Substitutions in a nanobody against an AAA family ATPase

The target was an AAA family ATPase from Pseudomonadota.

Target sequence: MVLRNPWRCGKTEMKKQMASNDNDPGPRLGKVNEYLERNFPDFFAEARFHVGDDDYFLYSRFGQYLARSIEQRRAPRSKIYRGFTVLNKMARMSRKDPAVRRMLVSGPLEHLIDAPKARALAMKRLSPVAQGYLESLCE

Starting nanobody sequence: DVQLQASGGGSVQAGGSLRLSCVASQNIFRISLSGWYRQVPGSQRERVALIFRRSTDYAGSVEGRFTISRDNAKNSIYLQMNNLKPEDSAVYYCRADYGGDYWGQGTQVTVSS

Computed backbone of the complex, before any changes:
């Protein structure tokens, strides 16, 4: 008998964004970008992106990198937890900036939710705010 | 190598509609962050709409008027643009992240009063 995964998720649309001016450049992640650069030089060598140009694609690639690292067991636990620190920093900012929430959800959290081991670890180790966003993707 | 081909632009009057299409040479949109950007000469490209597996994102200026969608069987994403305004006039580019950063050639949208 095959047990169903209780975290099997359907599609969820994330349509809300806070109004800003007509030329919305996306969120400013400043110190989060600096933390990512210091702690994940291998990611930047692989990704061929520069921090600051378009953080939506940067963080989508980082989510993919992090999920892959967890699924393949190719990174030490401490490095995985530094990756969750990046996402928790974004989640903290997202409480006051819905653009950061959209970037976090539409990028790294979508990658984590679709990877079974990464999802399980994220549901245990991410901050309550980030966990809530993951749960909303399951609806 | 991935190639993106954007089409569907044209000239319409304010209040009109257009539907943009972006066809990929490979089946990439199911697993890639993708979307539409636009550019007016002399300005930086700006985000219009993004789509990933379960979520979408819209710029505030187009929310409620534009809809992004995906058809995985046709290797395509679409931008349905309703209630067009003159300020929507721009070259529209599709973009995808698939092991690299890929852009379509662009398609011109012109909205006249």
């Amino acid at each position: 008998m095959v047990l169903r995964n209780p975290w099997r998720c359907g599609k969820t649309e994330m349509k809300k964004q806070m109004a800003s001016n007509d030329n919305d450049p996306g969120p400013r992640l400043g110190k989060v970008n600096e933390y990512l650069e210091r702690n994940f030089p291998d990611f930047f060598a692989e990704a061929r992106f520069h921090v600051g140009d378009d953080d939506y694609f940067l963080y989508s690639r980082f989510g993919q990198y992090l999920a892959r690292s967890i699924e393949q067991r190719r990174a030490p636990r401490s490095k995985i937890y530094r990756g969750f620190t990046v996402l928790n920093k974004m989640a903290r900012m997202s409480r006051k900036d819905p653009a950061v929430r959209r970037m976090l959800v539409s990028g790294p959290l979508e990658h984590l939710i679709d990877a079974p081991k990464a999802r399980a670890l994220a549901m245990k180790r991410l901050s309550p705010v980030a966990q809530g966003y993951l749960e909303s993707l399951c609806e | 190598d991935v190639q993106l081909q954007a089409s569907g632009g044209g000239s319409v009057q304010a209040g009109g509609s257009l539907r943009l299409s972006c066809v990929a040479s490979q089946n990439i949109f199911r697993i890639s962050l993708s979307g539409w950007y636009r550019q007016v000469p002399g300005s930086q490209r700006e985000r219009v709409a993004l789509i990933f597996r379960r979520s979408t994102d819209y710029a505030g200026s187009v929310e409620g008027r534009f809809t992004i969608s995906r058809d995985n069987a046709k290797n395509s994403i679409y931008l349905q643009m309703n209630n067009l305004k003159p300020e929507d006039s721009a070259v529209y580019y599709c973009r995808a992240d698939y092991g690299g950063d890929y852009w379509g050639q662009g398609t011109q949208v012109t909205v006249s009063s």

All structures and effects on binding were computed rather than measured, reflecting how a predictive model judged each interface.

Step 1. Status of F52S: predicted affinity improved greatly over the starting design. In the binder's CDR2, Phe52 had rested against target Glu110 and His111. Ser52 instead lay against target Ser106 and hydrogen-bonded to Glu110, suggesting that a small hydroxyl suited this acidic spot better than a ring. Binder Asp97 also gained a hydrogen bond to target Gln64, while binder Ser55 lost one to Ser106. This became the working design.

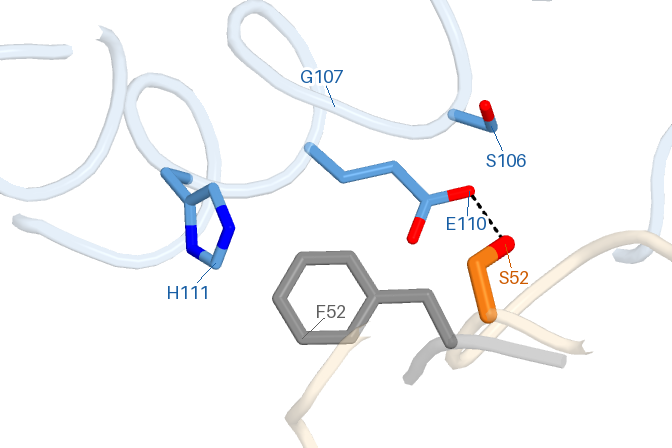
F52S beside target Ser106, Glu110 and His111, with the old side chain gray, the new one orange and target residues blue. Each close-up shows one of several predicted models, with close polar atoms joined by dashes; only those that persist from model to model count as bonds in the text.

Step 2. For mutant D97L, predicted target binding diminished. Asp97 in CDR3 had made a salt bridge with target Arg61 and a hydrogen bond with Gln64. Leucine lay against both, as well as target Phe57 and Ser60, but could form neither bond. The extra nonpolar contact apparently did not repay that loss, and Asp97 stayed.

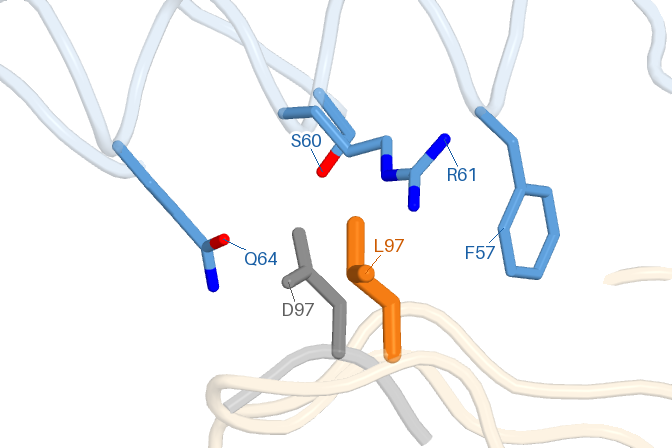
D97L with target Phe57, Ser60, Arg61 and Gln64.

Step 3. Computationally, the binder carrying L50I bound comparably to the working design. Leu50 in CDR2 had touched target Tyr56 and Phe57, whereas isoleucine reached only Tyr56. An aliphatic side chain of the same size seemed sufficient here, and Leu50 was kept.

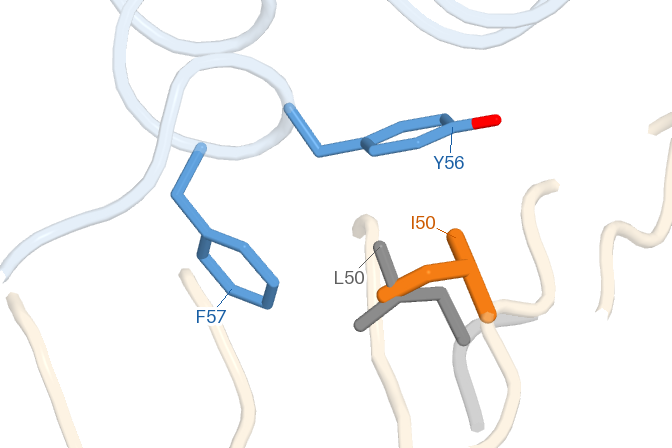
L50I with target Tyr56 and Phe57.

Step 4. Edited by T56D, the binder was expected to bind about as strongly as before. Both side chains at this CDR2 position only grazed the target, threonine at Lys16 and aspartate at Met14 and Gln17, which may explain the tolerance. Binder Arg95 lost its salt bridge to target Asp53 without evident net cost. The substitution was not adopted.

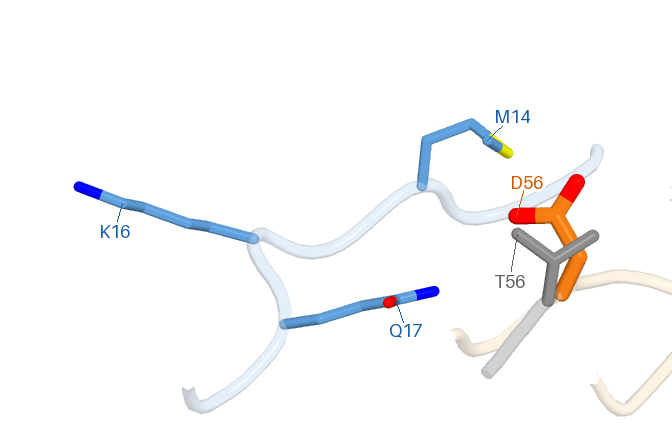
T56D with target Met14, Lys16 and Gln17.

Step 5. Status of S52G: predicted affinity diminished versus the working design. Without a side chain, binder position 52 lost its contact with target Ser106 and its hydrogen bond to Glu110. Serine therefore seemed to offer more than small size, probably through its hydroxyl, and it was retained.

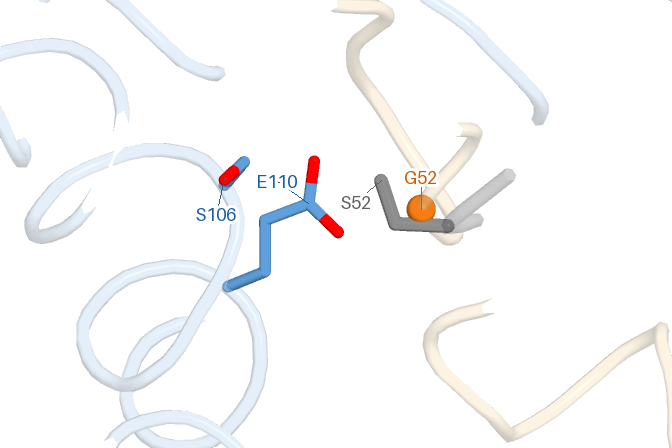
S52G with target Ser106 and Glu110.

Step 6. For mutant R53K, modelled target binding was enhanced. Lysine kept this CDR2 position's salt bridge to target Asp114 and backbone hydrogen bond to Glu110. It gave up arginine's contacts with target Gly10 and settled against Asp114, so the slimmer cation may have fitted the acidic patch better. R53K joined F52S in the working design.

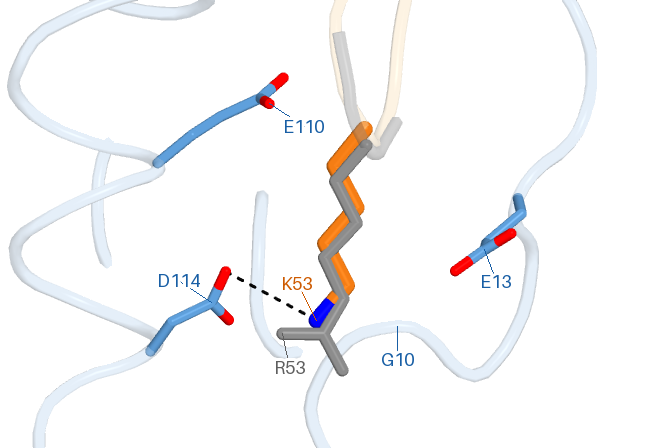
R53K with target Gly10, Glu110 and Asp114.

Step 7. Computationally, the binder carrying L33Y/S52R/R95N/G100Y bound far less favorably than the working design. It could not be placed reliably, so its new contacts were unknown. Previously, Leu33 in CDR1 had nestled against target Tyr56, Phe57 and Ser60, binder Ser52 had bonded to target Glu110, and Arg95 in CDR3 had paired with target Asp53. Disturbing all three may have been too much, but no single substitution could be blamed, and the set was dropped.

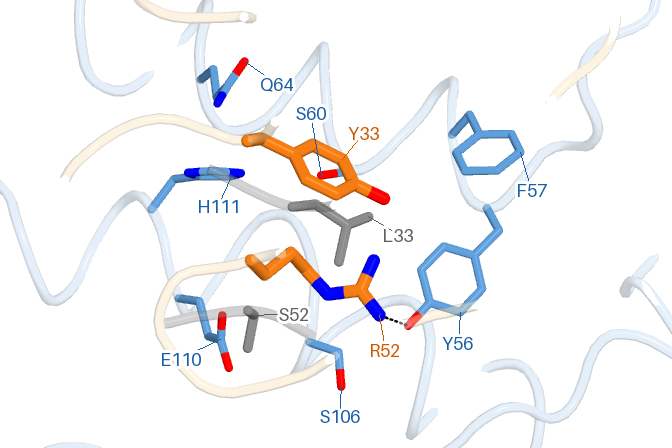
S52R and L33Y with target Tyr56, Phe57, Ser60, Ser106 and Glu110.

Step 8. With R54N, the binder was predicted to bind less strongly. Arg54 in CDR2 had reached target Leu137 and formed a salt bridge with Asp114. Asparagine preserved the backbone hydrogen bond and contact with target Glu110 but lost those other two interactions. Length and positive charge both plausibly mattered, and Arg54 stayed.

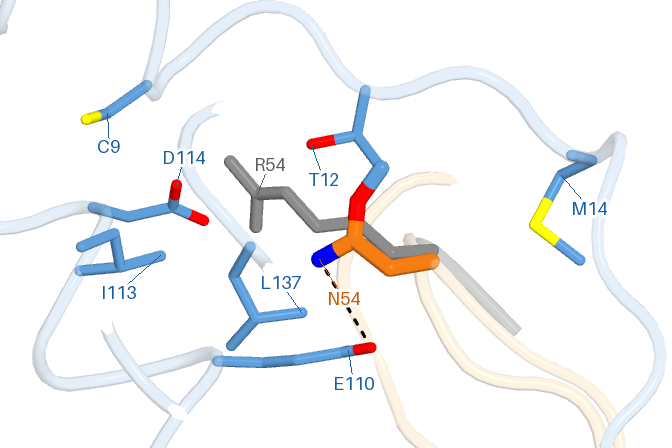
R54N with target Glu110, Asp114 and Leu137.

Step 9. Status of I31P/S34Y/K53R/G99Y: computed affinity fell below that of the working design. Binder positions 31, 34 and 99 only brushed the target before and after, and Arg53 still paired with target Asp114. The contacts did not explain the decline, although undoing step 6 may have contributed. None of these substitutions was kept.

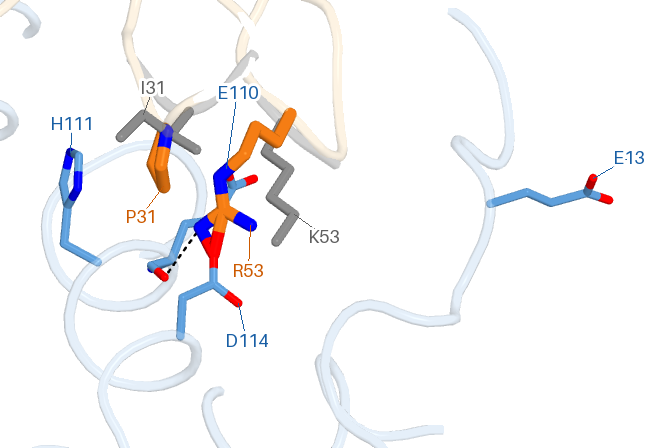
K53R and I31P with target Glu110, His111 and Asp114.

Step 10. For mutant G100H, predicted target binding was preserved. Glycine and histidine at this CDR3 position each made only glancing contact with target Arg61, so the ring appeared to add little. The salt bridge from binder Arg95 to target Asp53 again disappeared without a clear penalty. The working design kept Gly100.

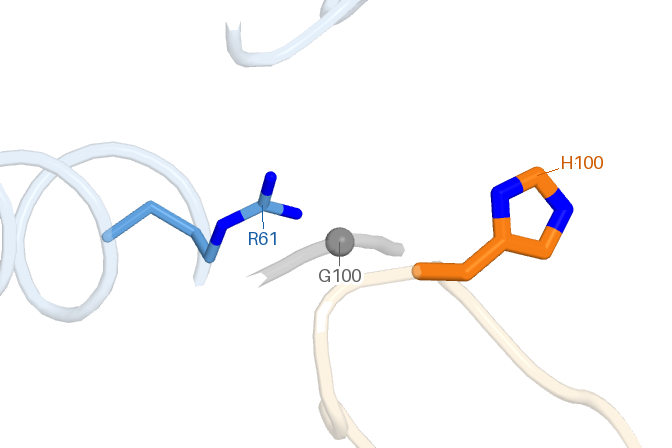
G100H with target Arg61.

Step 11. Computationally, the binder carrying R54I/T56D/A96V/G100Y bound much less favorably than the working design. Binder Ile54 still touched target Glu110 and Leu137 but could not form the salt bridge to Asp114. The binder's Asp56 had no lasting contact, its Val96 skimmed target Phe57, and its Tyr100 gained a hydrogen bond to target Arg48. The lost charge at position 54 was a plausible contributor, though it was not isolated. The set was discarded.

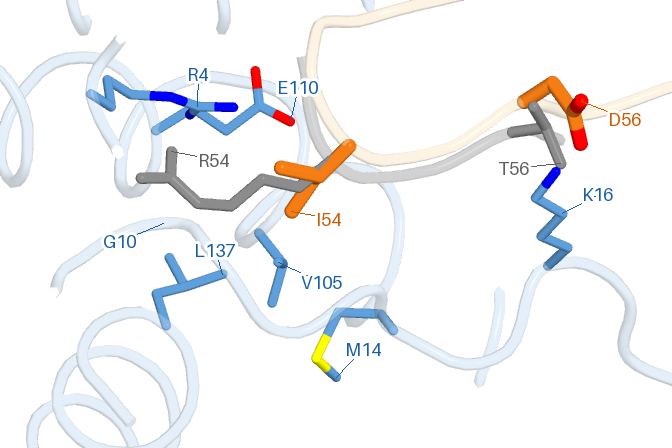
R54I and T56D with target Met14, Lys16, Glu110 and Leu137.

Step 12. Edited by R95Q, the binder was expected to bind far less strongly. Glutamine remained against target Phe57 but lost the salt bridge to Asp53, and binder Asp97 lost its hydrogen bond to target Gln64. Because the same bridge had vanished harmlessly in steps 4 and 10, it was unlikely to be the whole explanation. Arginine may also have complemented the wider acidic loop at target Asp53 and Asp54, or helped position CDR3. Arg95 was retained.

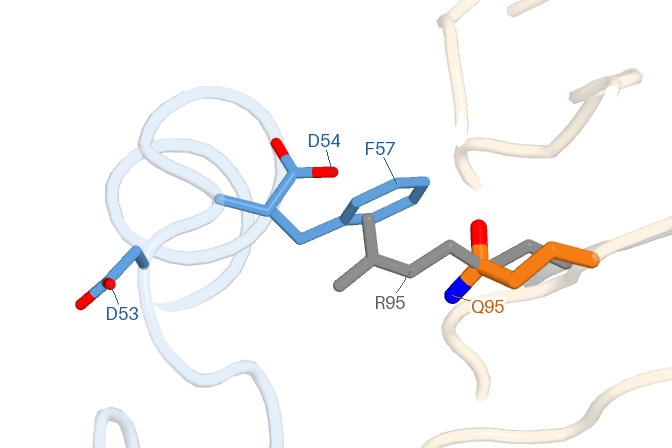
R95Q with target Asp53, Asp54 and Phe57.

Step 13. Status of L33R/S34F/S52I/R54M: predicted affinity dropped sharply versus the working design. No dependable arrangement of the complex emerged, leaving only chemical inference. The set put a charge where binder Leu33 had met aromatic rings, enlarged position 34, removed the Ser52 hydroxyl and neutralized position 54. Any of these could have hurt, and none went forward.

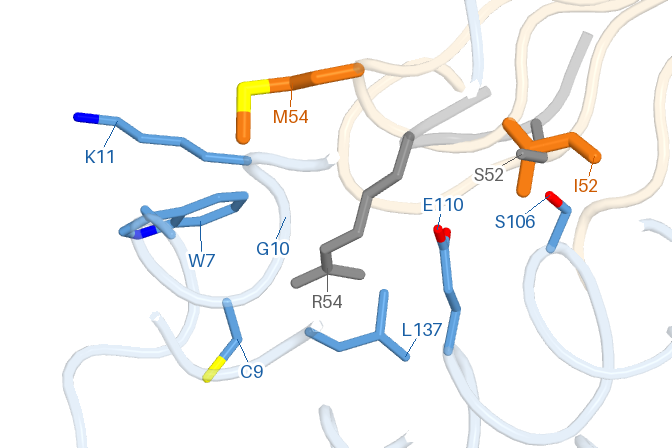
R54M and S52I with target Ser106, Glu110 and Leu137.

Step 14. For mutant S32A/R54D/D97S/G100N, modelled target binding was greatly diminished. Binder Asp54 lost the salt bridge to target Asp114 and brought a negative charge close to Glu110. Binder Ser97 hydrogen-bonded to target Arg61 but gave up the salt bridge there and the bond to Gln64. Ala32 and Asn100 of the binder made little or no contact. Charge repulsion probably contributed alongside the lost bonds, and the set was rejected.

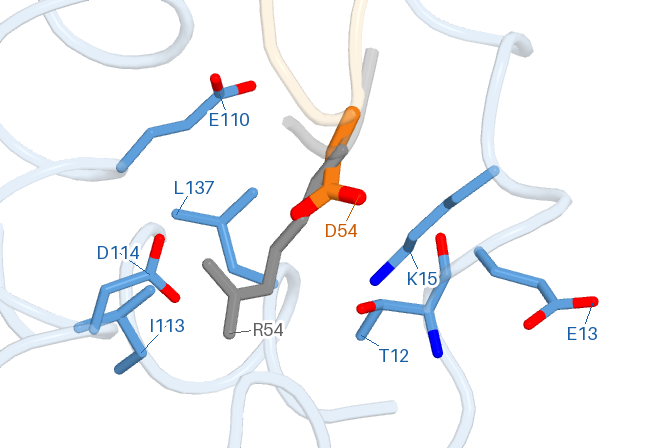
R54D with target Glu110, Asp114 and Leu137.

Step 15. Computationally, the binder carrying L33V/K53R/Y58F/R95V compared very unfavorably with the working design. The shorter Val33 no longer reached target Tyr56, and Phe58 in CDR2 lost tyrosine's contact with target Gln17. Binder Val95 kept target Phe57 but not the salt bridge to Asp53, while binder Arg53 still paired with target Asp114. Earlier single substitutions made positions 95 and 53 likely contributors, without clearing the others. The working design was unchanged.

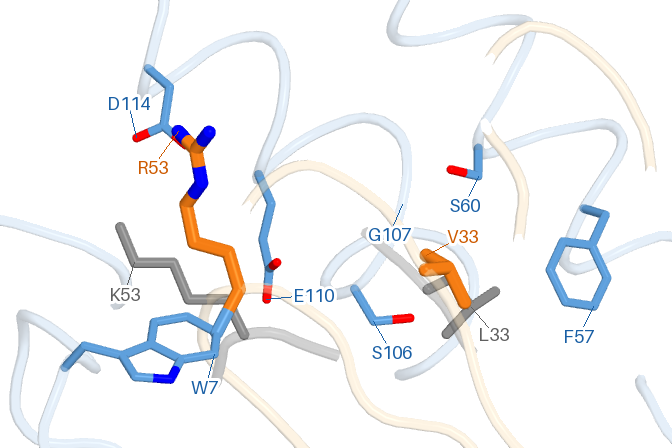
K53R and L33V with target Phe57, Ser60, Glu110 and Asp114.

Step 16. With L50Y, the binder was predicted to hold the target less strongly. Tyrosine touched target Tyr56 but not Phe57. Isoleucine had done the same at no cost, so the contacts alone did not explain the result. The larger, more polar ring may have fitted poorly, and Leu50 stayed.

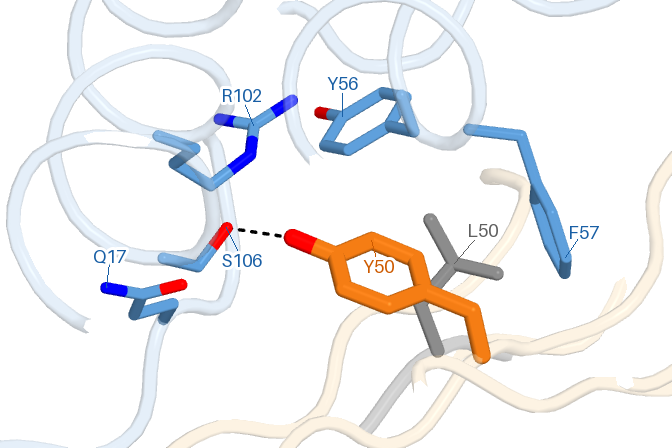
L50Y with target Tyr56 and Phe57.

Step 17. Status of I31K/S55R/D57Y/G99N: predicted affinity improved over the working design. In CDR2, Asp57 had formed a salt bridge with target Arg102 and a hydrogen bond with Tyr56, whereas the new tyrosine lay against target Arg102 and Ser106. Asn99 in CDR3 gained a backbone hydrogen bond to target Gln64, while binder Lys31 and Arg55 remained peripheral. Binder Ser32 gained hydrogen bonds to target Ser60, Gln64 and His111, although binder Asp97 lost its salt bridge to target Arg61. The new packing and hydrogen bonds apparently outweighed the losses, but no substitution could be credited alone. All four were carried forward.

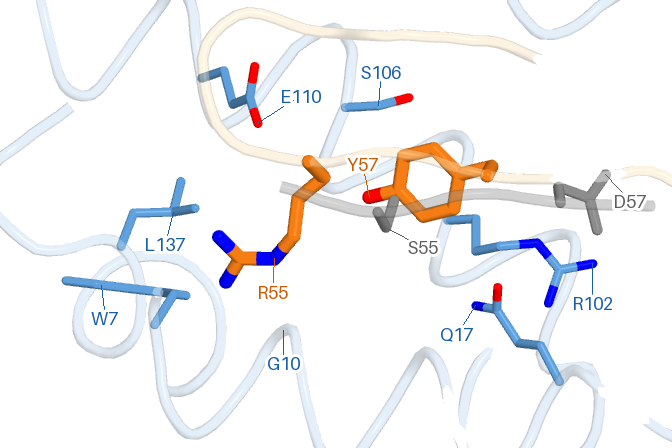
D57Y and S55R with target Arg102, Ser106, Glu110 and Leu137.

The best design overall carried I31K/F52S/R53K/S55R/D57Y/G99N. It was predicted to bind far better than the starting nanobody, with a confidently modelled interface.

Final sequence: DVQLQASGGGSVQAGGSLRLSCVASQNIFRKSLSGWYRQVPGSQRERVALISKRRTYYAGSVEGRFTISRDNAKNSIYLQMNNLKPEDSAVYYCRADYNGDYWGQGTQVTVSS

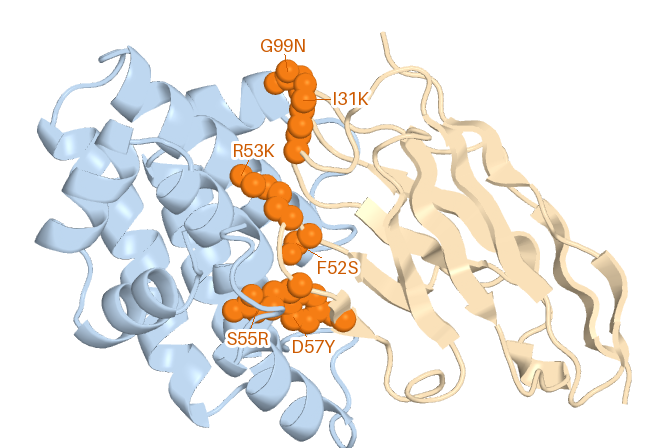
The whole final complex, with the target pale blue, the binder pale orange and side chains that differ from the start as orange spheres.

Against target Glu110 and Asp114, the predictions favored a small hydrogen-bonding serine at binder position 52, followed by positively charged Lys53 and Arg54. Against the rings of target Tyr56 and Phe57, they favored medium-sized aliphatic side chains: leucine or isoleucine at binder position 50 and, less certainly, Leu33, which was changed only in combinations. Near target Asp53 and Asp54 they strongly favored binder Arg95, with the untested framework residues Tyr37 and Arg47 also engaging that loop.

Around target Ser60 and Gln64, the predictions favored polar partners, chiefly binder Asp97, accompanied by Ser32 and the backbone bond at position 99. Binder Tyr57 beside target Arg102 was supported only as part of a group, and the peripheral binder positions 56 and 100 tolerated single changes without benefit. The choices to avoid in the binder, by these predictions, were phenylalanine or glycine at 52, tyrosine at 50, leucine at 97, and giving up arginine at 54 or 95.